Scientist: The target is an HTH araC/xylS-type domain-containing protein from Actinomycetes: MQLAFRRHLDLTPMAYLRQVRLGRAHEDLLAGGGPVTSVAHRWGYAHAGRFAVDYRRAYGVPPSETLRKNT

The starting nanobody, numbered sequentially along its chain, is: EVQLVESGGGLVQPGGSLRLSCAASGGTISGYPMGWFRQAPGKEREFVAAIISSTGLTAYADSVKGRFTISADNSKNTAYLQMNSLKPEDTAVYYCAKENDYGGYDWGQGTLVTVSS

This is the structural model for those sequences.
């Protein structure tokens, strides 16, 4: 990943990694790769509840719904 | 409150290597974005490398790709920056940062790296 940040916002690469992590978990759920708790742990979430909150905020549905629609 | 303590800085010749450590206490690094930043005299702090431990996800500034490697050891609650092929332009104070639960970051006090003949 190539990042060219020179402004005051030097923390953007850290936030980007959080978004990439959540996107990778989303892709796993779309591929039917569950259960939800295994996906959360695969991507480093210590708490499945925190994963579900972050996921819903980003994708508008709980991770269990994404999994169900794609299995 | 998480406390971060950097170590491993020092004086090294061009082409040399150093390994920086960032030991965390008061909270886990597992599952949190961790990063290294640096600030040379008279310049703004700039991003160097980032990792989310246990995920394999990393990011590097273009200026350090291929020379620096970020890693973490969750059992020691410590992040590392392996710096190879060091150049005088790498001279800076290196800071470790960890994302906290409030959308902000905890910072260490920094460790000085000087690359000079």
């Amino acid at each position: 990943m190539q990042l060219a940040f020179r402004r005051h916002l030097d923390l953007t690469p850290m936030a980007y990694l959080r978004q990439v992590r959540l996107g990778r978990a989303h892709e796993d759920l779309l591929a039917g790769g569950g259960p939800v708790t295994s996906v959360a742990h695969r991507w480093g979430y210590a708490h499945a509840g925190r994963f579900a909150v972050d996921y819903r905020r980003a994708y508008g549905v709980p991770p269990s719904e994404t999994l169900r629609k794609n299995t | 409150e998480v406390q971060l303590v950097e170590s491993g800085g020092g004086l090294v010749q061009p082409g040399g290597s150093l390994r920086l450590s960032c030991a965390a206490s008061g909270g886990t690094i597992s599952g949190y974005p961790m990063g290294w930043f640096r600030q040379a005299p008279g310049k703004e702090r700039e991003f160097v490398a980032a990792i989310i431990s246990s995920t394999g996800l990393t990011a590097y500034a273009d200026s350090v790709k291929g020379r620096f490697t970020i890693s973490a050891d969750n059992s020691k609650n410590t992040a590392y920056l392996q710096m190879n092929s060091l150049k005088p332009e790498d001279t800076a104070v290196y800071y470790c940062a960890k994302e906290n639960d409030y959308g902000g970051y905890d910072w260490g006090q920094g460790t000085l790296v000087t690359v000079s003949s």

Colleague: All structures and changes in binding here are predictions, not measurements.

Scientist: What about tyrosine in place of the nanobody's Gly31 and asparagine in place of Gly35? Gly31's backbone hydrogen-bonds to target Arg21, while Gly35 grazes target Met14.

Colleague: The pair is predicted to be deleterious. No reliable binding arrangement emerges, so the cause is unclear, though either larger residue might crowd its surroundings.

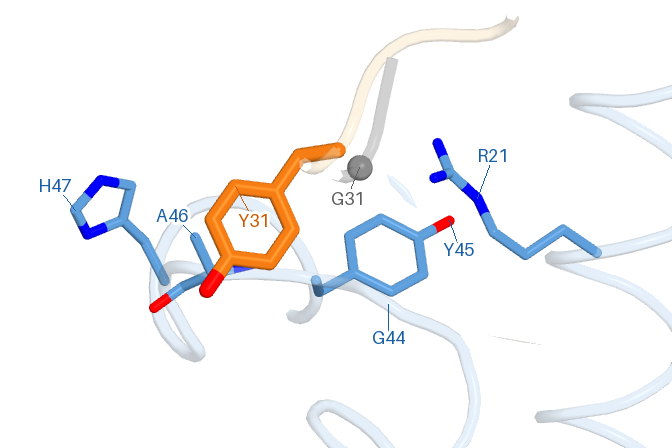
Tyrosine (orange) in place of Gly31 (gray), overlaid on the parent's pose, with target Arg21 and Gly44 to His47 (blue). These views use one predicted model apiece and draw its polar contacts as dashes; only those that persist from model to model count as bonds in the text.

Scientist: And isoleucine in place of both Leu57, which rests against target Val20 and Arg21, and Thr58, which brushes target Leu17?

Colleague: That is predicted to be neutral, so the parent stays. Ile57 keeps those contacts and adds target Leu17 and Trp43, while Ile58 makes no lasting contact. More contacts need not mean stronger predicted binding.

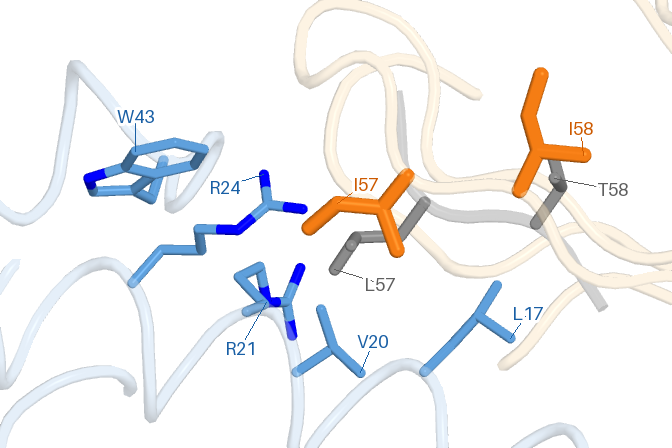
Isoleucines in place of Leu57 and Thr58, with target Leu17, Val20, Arg21 and Trp43.

Scientist: Nanobody Ile52 lies against target Leu17 and Arg21. What about tyrosine in its place, with serine in place of Leu57?

Colleague: The modelled interface deteriorates sharply, leaving no dependable pose. Tyrosine may be too bulky here, and serine may give up useful hydrophobic contact.

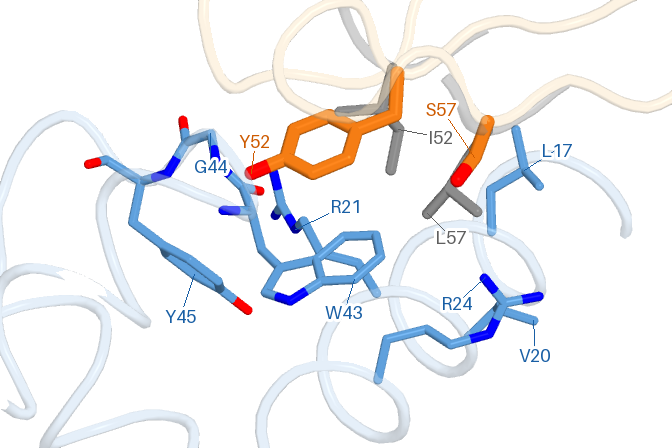
Tyrosine and serine in place of Ile52 and Leu57, overlaid on the parent's pose, with target Leu17, Val20 and Arg21.

Scientist: Suppose we have tyrosine in place of Leu57 and glutamate in place of Ala59, which touches target Leu17?

Colleague: These are predicted to destabilize the complex, and the nanobody's placement becomes uncertain. A charge beside leucine could be costly, as could the larger ring.

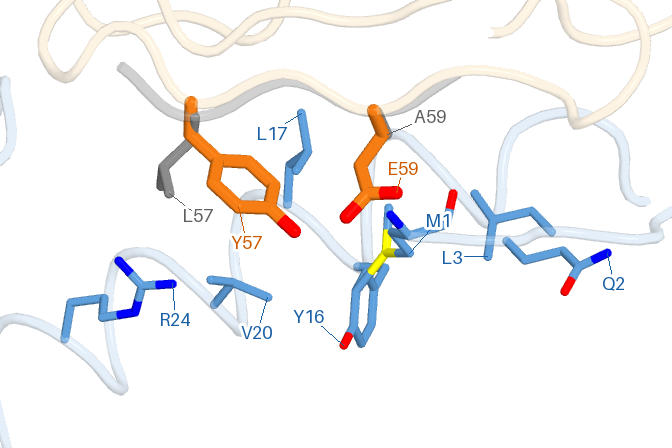
Tyrosine and glutamate in place of Leu57 and Ala59, overlaid on the parent's pose, with target Tyr16, Leu17 and Val20.

Scientist: How about tryptophan in place of Met34 and valine in place of Ala97? Both original residues only skim target Met14.

Colleague: The modelled interface deteriorates. Both replacements remain marginal contacts, and nanobody Pro33 loses target Arg18. That explains little; the added bulk may disturb the nanobody's core.

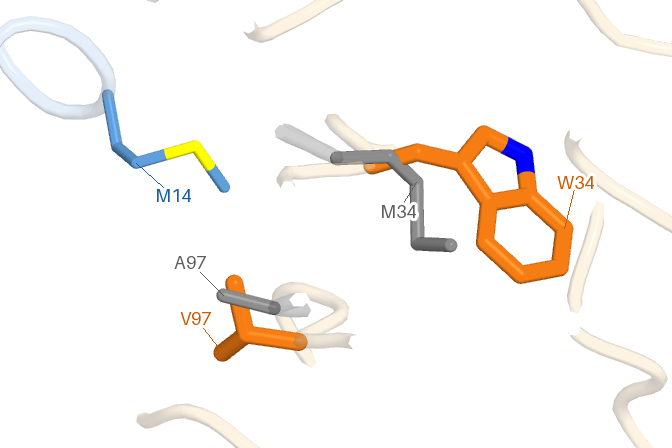
Tryptophan and valine in place of Met34 and Ala97, with target Met14.

Scientist: What about alanine in place of Pro33 and methionine in place of Ile51? The proline meets target Met14 and Arg18; the isoleucine grazes target Leu17.

Colleague: This mutant is predicted to be beneficial and becomes the parent. Both new residues hardly reach the target, but nanobody Tyr105 gains a hydrogen bond to target Arg18. Removing proline perhaps lets CDR1 settle differently, though either mutation could be responsible.

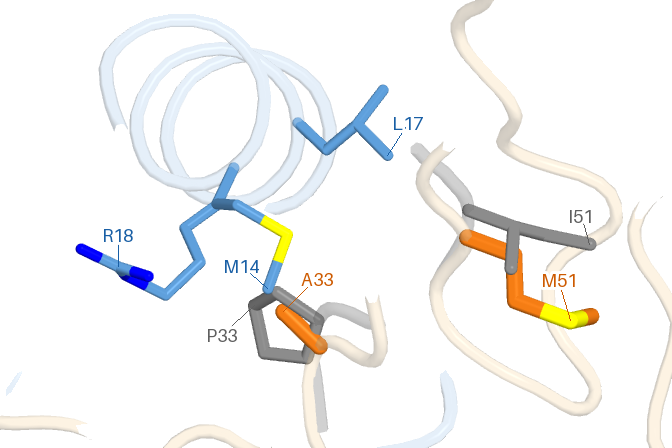
Alanine and methionine in place of Pro33 and Ile51, with target Met14, Leu17 and Arg18.

Scientist: Then leucine in place of that Met51, with tryptophan in place of Thr55, which leans on target Trp43?

Colleague: They are predicted to be strongly deleterious. Without a trustworthy pose the reason is speculative, but tryptophan may not fit where threonine does.

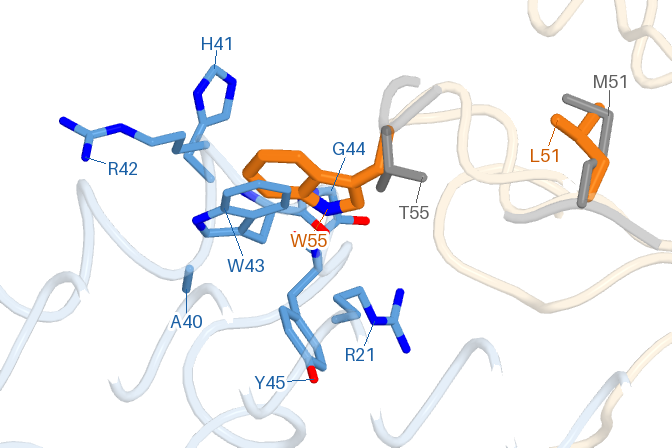
Leucine and tryptophan in place of Met51 and Thr55, overlaid on the parent's pose, with target Arg21, Arg42 and Trp43.

Scientist: And tryptophan in place of Tyr32, which has no stable target contact, plus valine in place of Ala59, which meets target Leu17?

Colleague: The modelled interface improves, and both carry forward. The pose shifts: Trp32 lies against target Gly44, Val59 only brushes the target, and nanobody Ile52 reaches target Val20, while nanobody Gly31 loses its hydrogen bond. A broad ring may suit the exposed backbone at glycine, but its contribution isn't isolated.

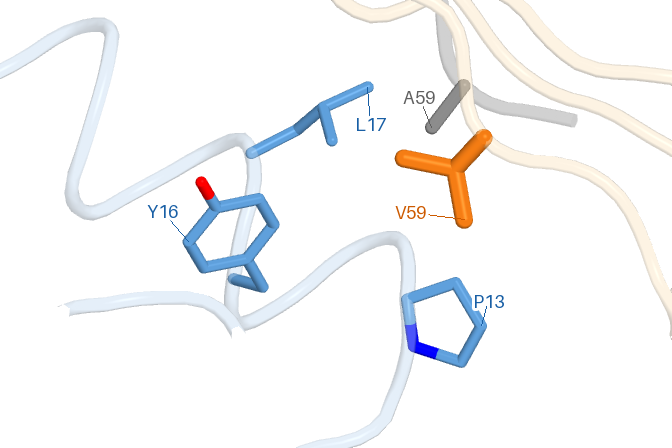
Valine in place of Ala59, with target Pro13, Tyr16 and Leu17.

Scientist: What of arginine in place of Ile52, now against target Leu17, Val20 and Arg21, and leucine in place of Tyr105, against target Met14?

Colleague: That is predicted to destabilize the complex severely, with no convincing pose. Arginine would bring positive charge to a hydrophobic patch beside target Arg21, and losing the aromatic ring may also hurt.

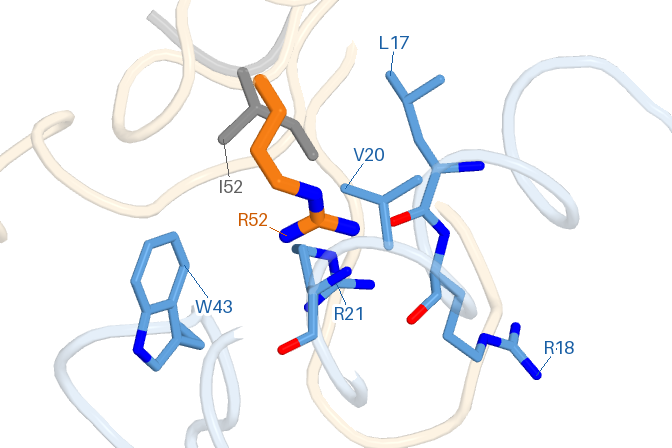
Arginine in place of Ile52, overlaid on the parent's pose, with target Leu17, Val20 and Arg21.

Scientist: Nanobody Glu99 touches target Met14 and forms salt bridges with target Arg18 and Arg21. What about glutamine in place of both Glu99 and Gly103, which grazes target Arg18?

Colleague: The pair is predicted to stabilize the complex and gives the new parent. Gln99 hydrogen-bonds to target Arg21 and the backbone of target Met14 and Arg18, while Gln103 stays peripheral. Nanobody Lys98 and Tyr102 also gain contacts. Unlike glutamate, glutamine can donate hydrogen bonds, which may outweigh the lost salt bridges, although the mutations come together.

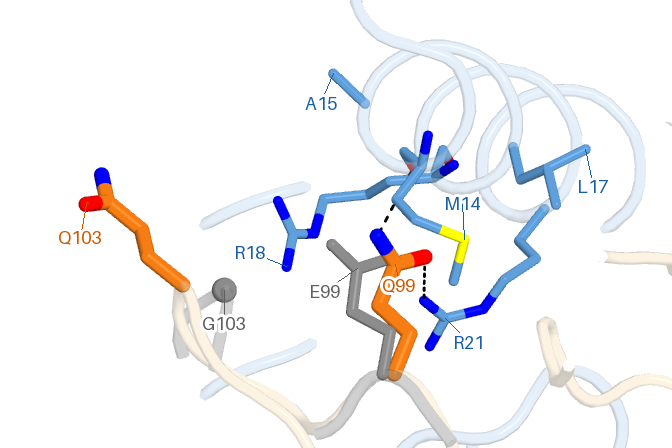
Glutamines in place of Glu99 and Gly103, with target Met14, Arg18 and Arg21.

Scientist: How about serine in place of both Gly31, now skimming target Arg21 and Arg42 to Gly44, and Tyr105, still against target Met14?

Colleague: The modelled interface deteriorates greatly, and no pose is reliable. Serine may be too small to cover the methionine, or position 31 may need glycine's flexibility.

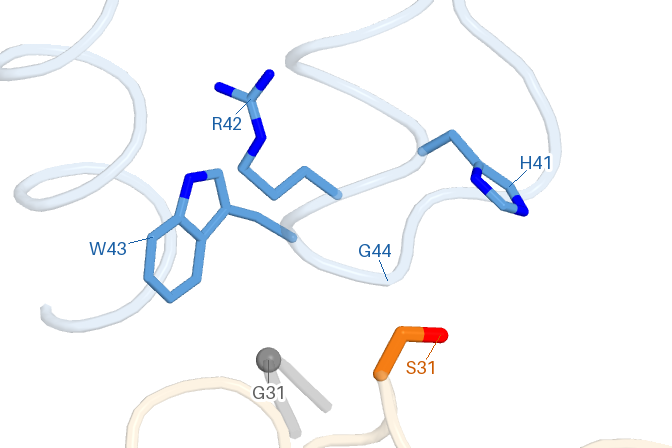
Serine in place of Gly31, with target His41 to Gly44.

Scientist: And glutamate in place of Ala33, with tryptophan in place of Tyr102? Ala33 contacts target Leu17; Tyr102 lies against target Arg50, its backbone hydrogen-bonding to target Arg18.

Colleague: This mutant is predicted to be highly deleterious. Glu33 forms salt bridges with target Arg18 and Arg21, and Trp102 meets target Arg57, but the pose shifts and CDR2 loses contacts with target Tyr16, Val20 and Arg24. The charge pairs apparently cannot repay that lost packing.

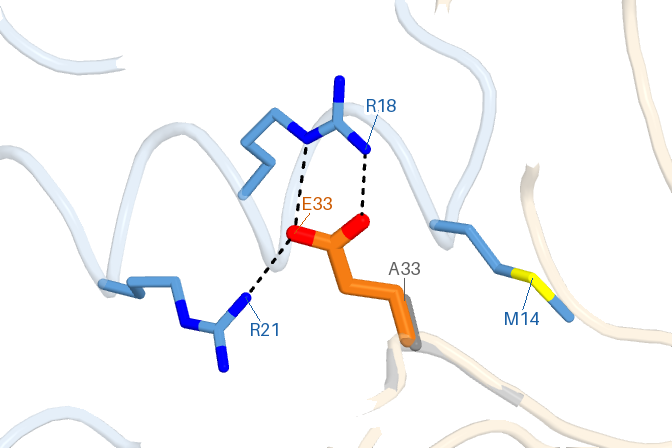
Glutamate in place of Ala33, with the parent overlaid on the new pose beside target Met14, Arg18 and Arg21.

Scientist: What about lysine in place of Met51, which scarcely reaches target Leu17, and phenylalanine in place of Tyr105, on target Met14?

Colleague: They are predicted to destabilize the complex. Phe105 keeps that contact, and Lys51 has no consistent partner. The contacts leave the cause open: perhaps the missing hydroxyl, perhaps a charge near the nanobody's core.

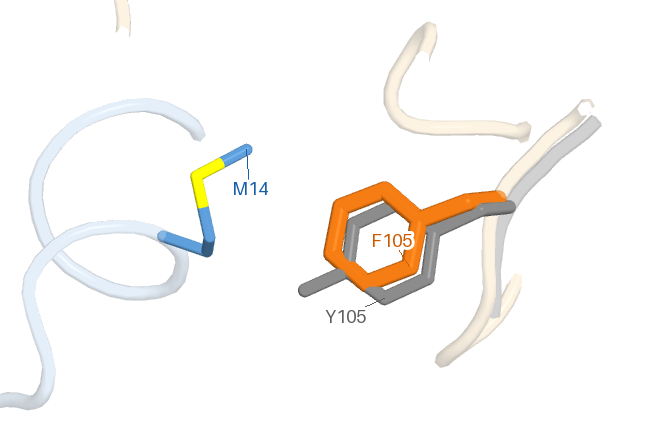
Phenylalanine in place of Tyr105, with target Met14.

Scientist: Then leucine in place of Ala50 and lysine in place of Tyr105, where both originals touch target Met14?

Colleague: The modelled interface deteriorates badly. The nanobody docks differently, with Leu50 against target Leu17 and Arg21 and Lys105 just reaching target Pro13. Together they probably dismantle the fit around the methionine.

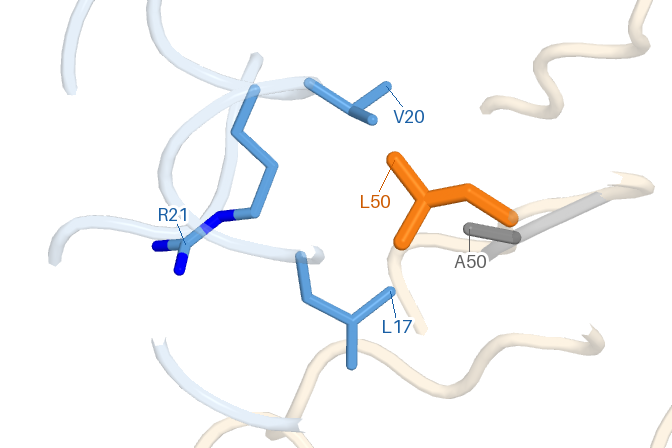
Leucine in place of Ala50, with the parent overlaid on the new pose beside target Leu17, Val20 and Arg21.

Scientist: How about leucine in place of Ile52, on target Leu17 and Val20, and asparagine in place of Asp101? The aspartate contacts target Tyr45 and Arg50 and hydrogen-bonds to target Ala46 and His47.

Colleague: The combination is predicted to be strongly deleterious. Leu52 trades target Leu17 for Arg21, Asn101 retains only target Tyr45, and nanobody Tyr102 loses target Arg50. A carboxylate probably suits this loop's backbone NH groups and the nearby arginine, though leucine may share the blame.

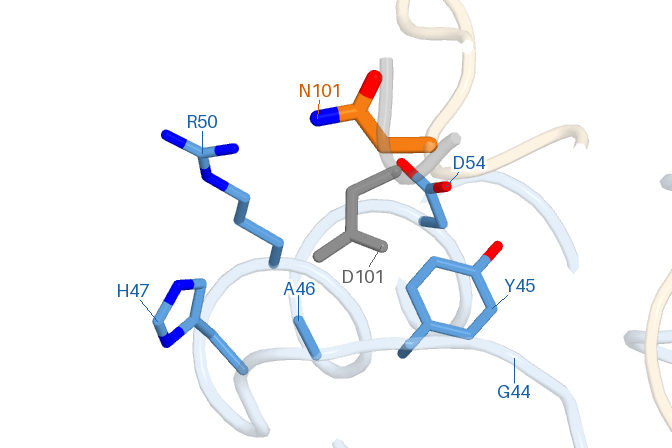
Asparagine in place of Asp101, with target Tyr45, Ala46, His47 and Arg50.

Scientist: And glutamate in place of Ser54, which brushes target Trp43, with tryptophan in place of Tyr102, contacting target Arg18 and Arg50?

Colleague: That is predicted to be neutral, so neither is kept. Glu54 rests on target Trp43 and forms a salt bridge with target Arg42, perhaps too exposed to help. Trp102 keeps tyrosine's contacts and adds target His47. Its apparent tolerance here points to Glu33 as the earlier problem.

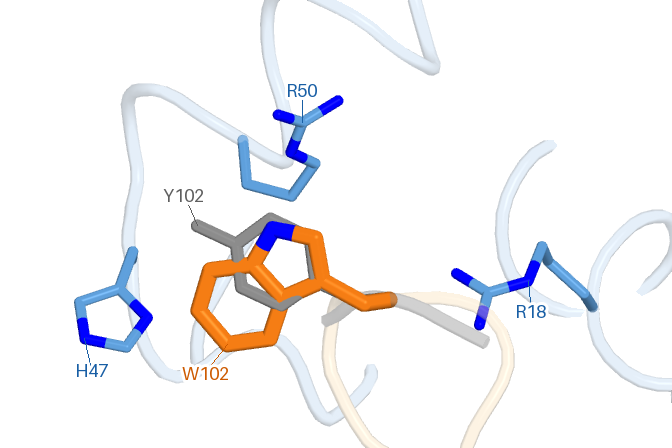
Tryptophan in place of Tyr102, with target Arg18, His47 and Arg50.

Scientist: Which design is best overall?

Colleague: The nanobody carrying Trp32, Ala33, Met51, Val59, Gln99 and Gln103, predicted to bind far better than the starting one: EVQLVESGGGLVQPGGSLRLSCAASGGTISGWAMGWFRQAPGKEREFVAAMISSTGLTVYADSVKGRFTISADNSKNTAYLQMNSLKPEDTAVYYCAKQNDYQGYDWGQGTLVTVSS

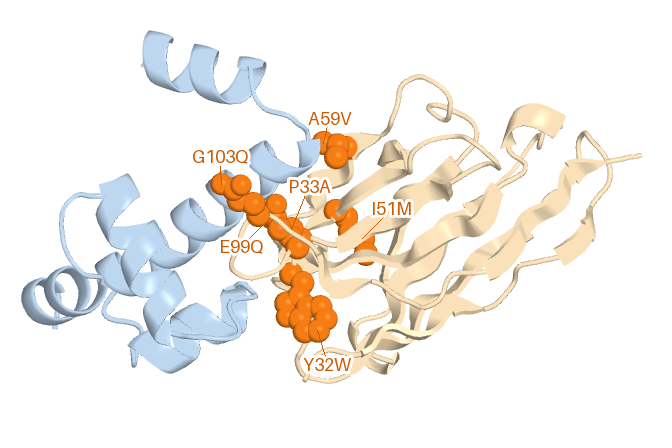
The final complex, with the target pale blue, the nanobody pale orange and the changed side chains as orange spheres.

Scientist: So what does this target want from a binder?

Colleague: The predictions favor aliphatic Ile52 and Leu57 against target Leu17 and Val20, compact Thr55 beside target Trp43, and small residues at nanobody positions 33 and 50. Aromatic Phe47, Tyr105 and Trp32 cover target Pro13, Met14 and Gly44, respectively. The favored polar anchors are an amide at 99, bonding to the target's helix, and a carboxylate at 101, bonding to its loop.

Since the mutations come in pairs, individual preferences remain inferences. Still, the predictions argue against replacing Gly31 or Tyr105, crowding CDR2 with large rings, or adding charge beside the hydrophobic patch. Despite the target's many arginines, extra salt bridges alone are not expected to strengthen binding.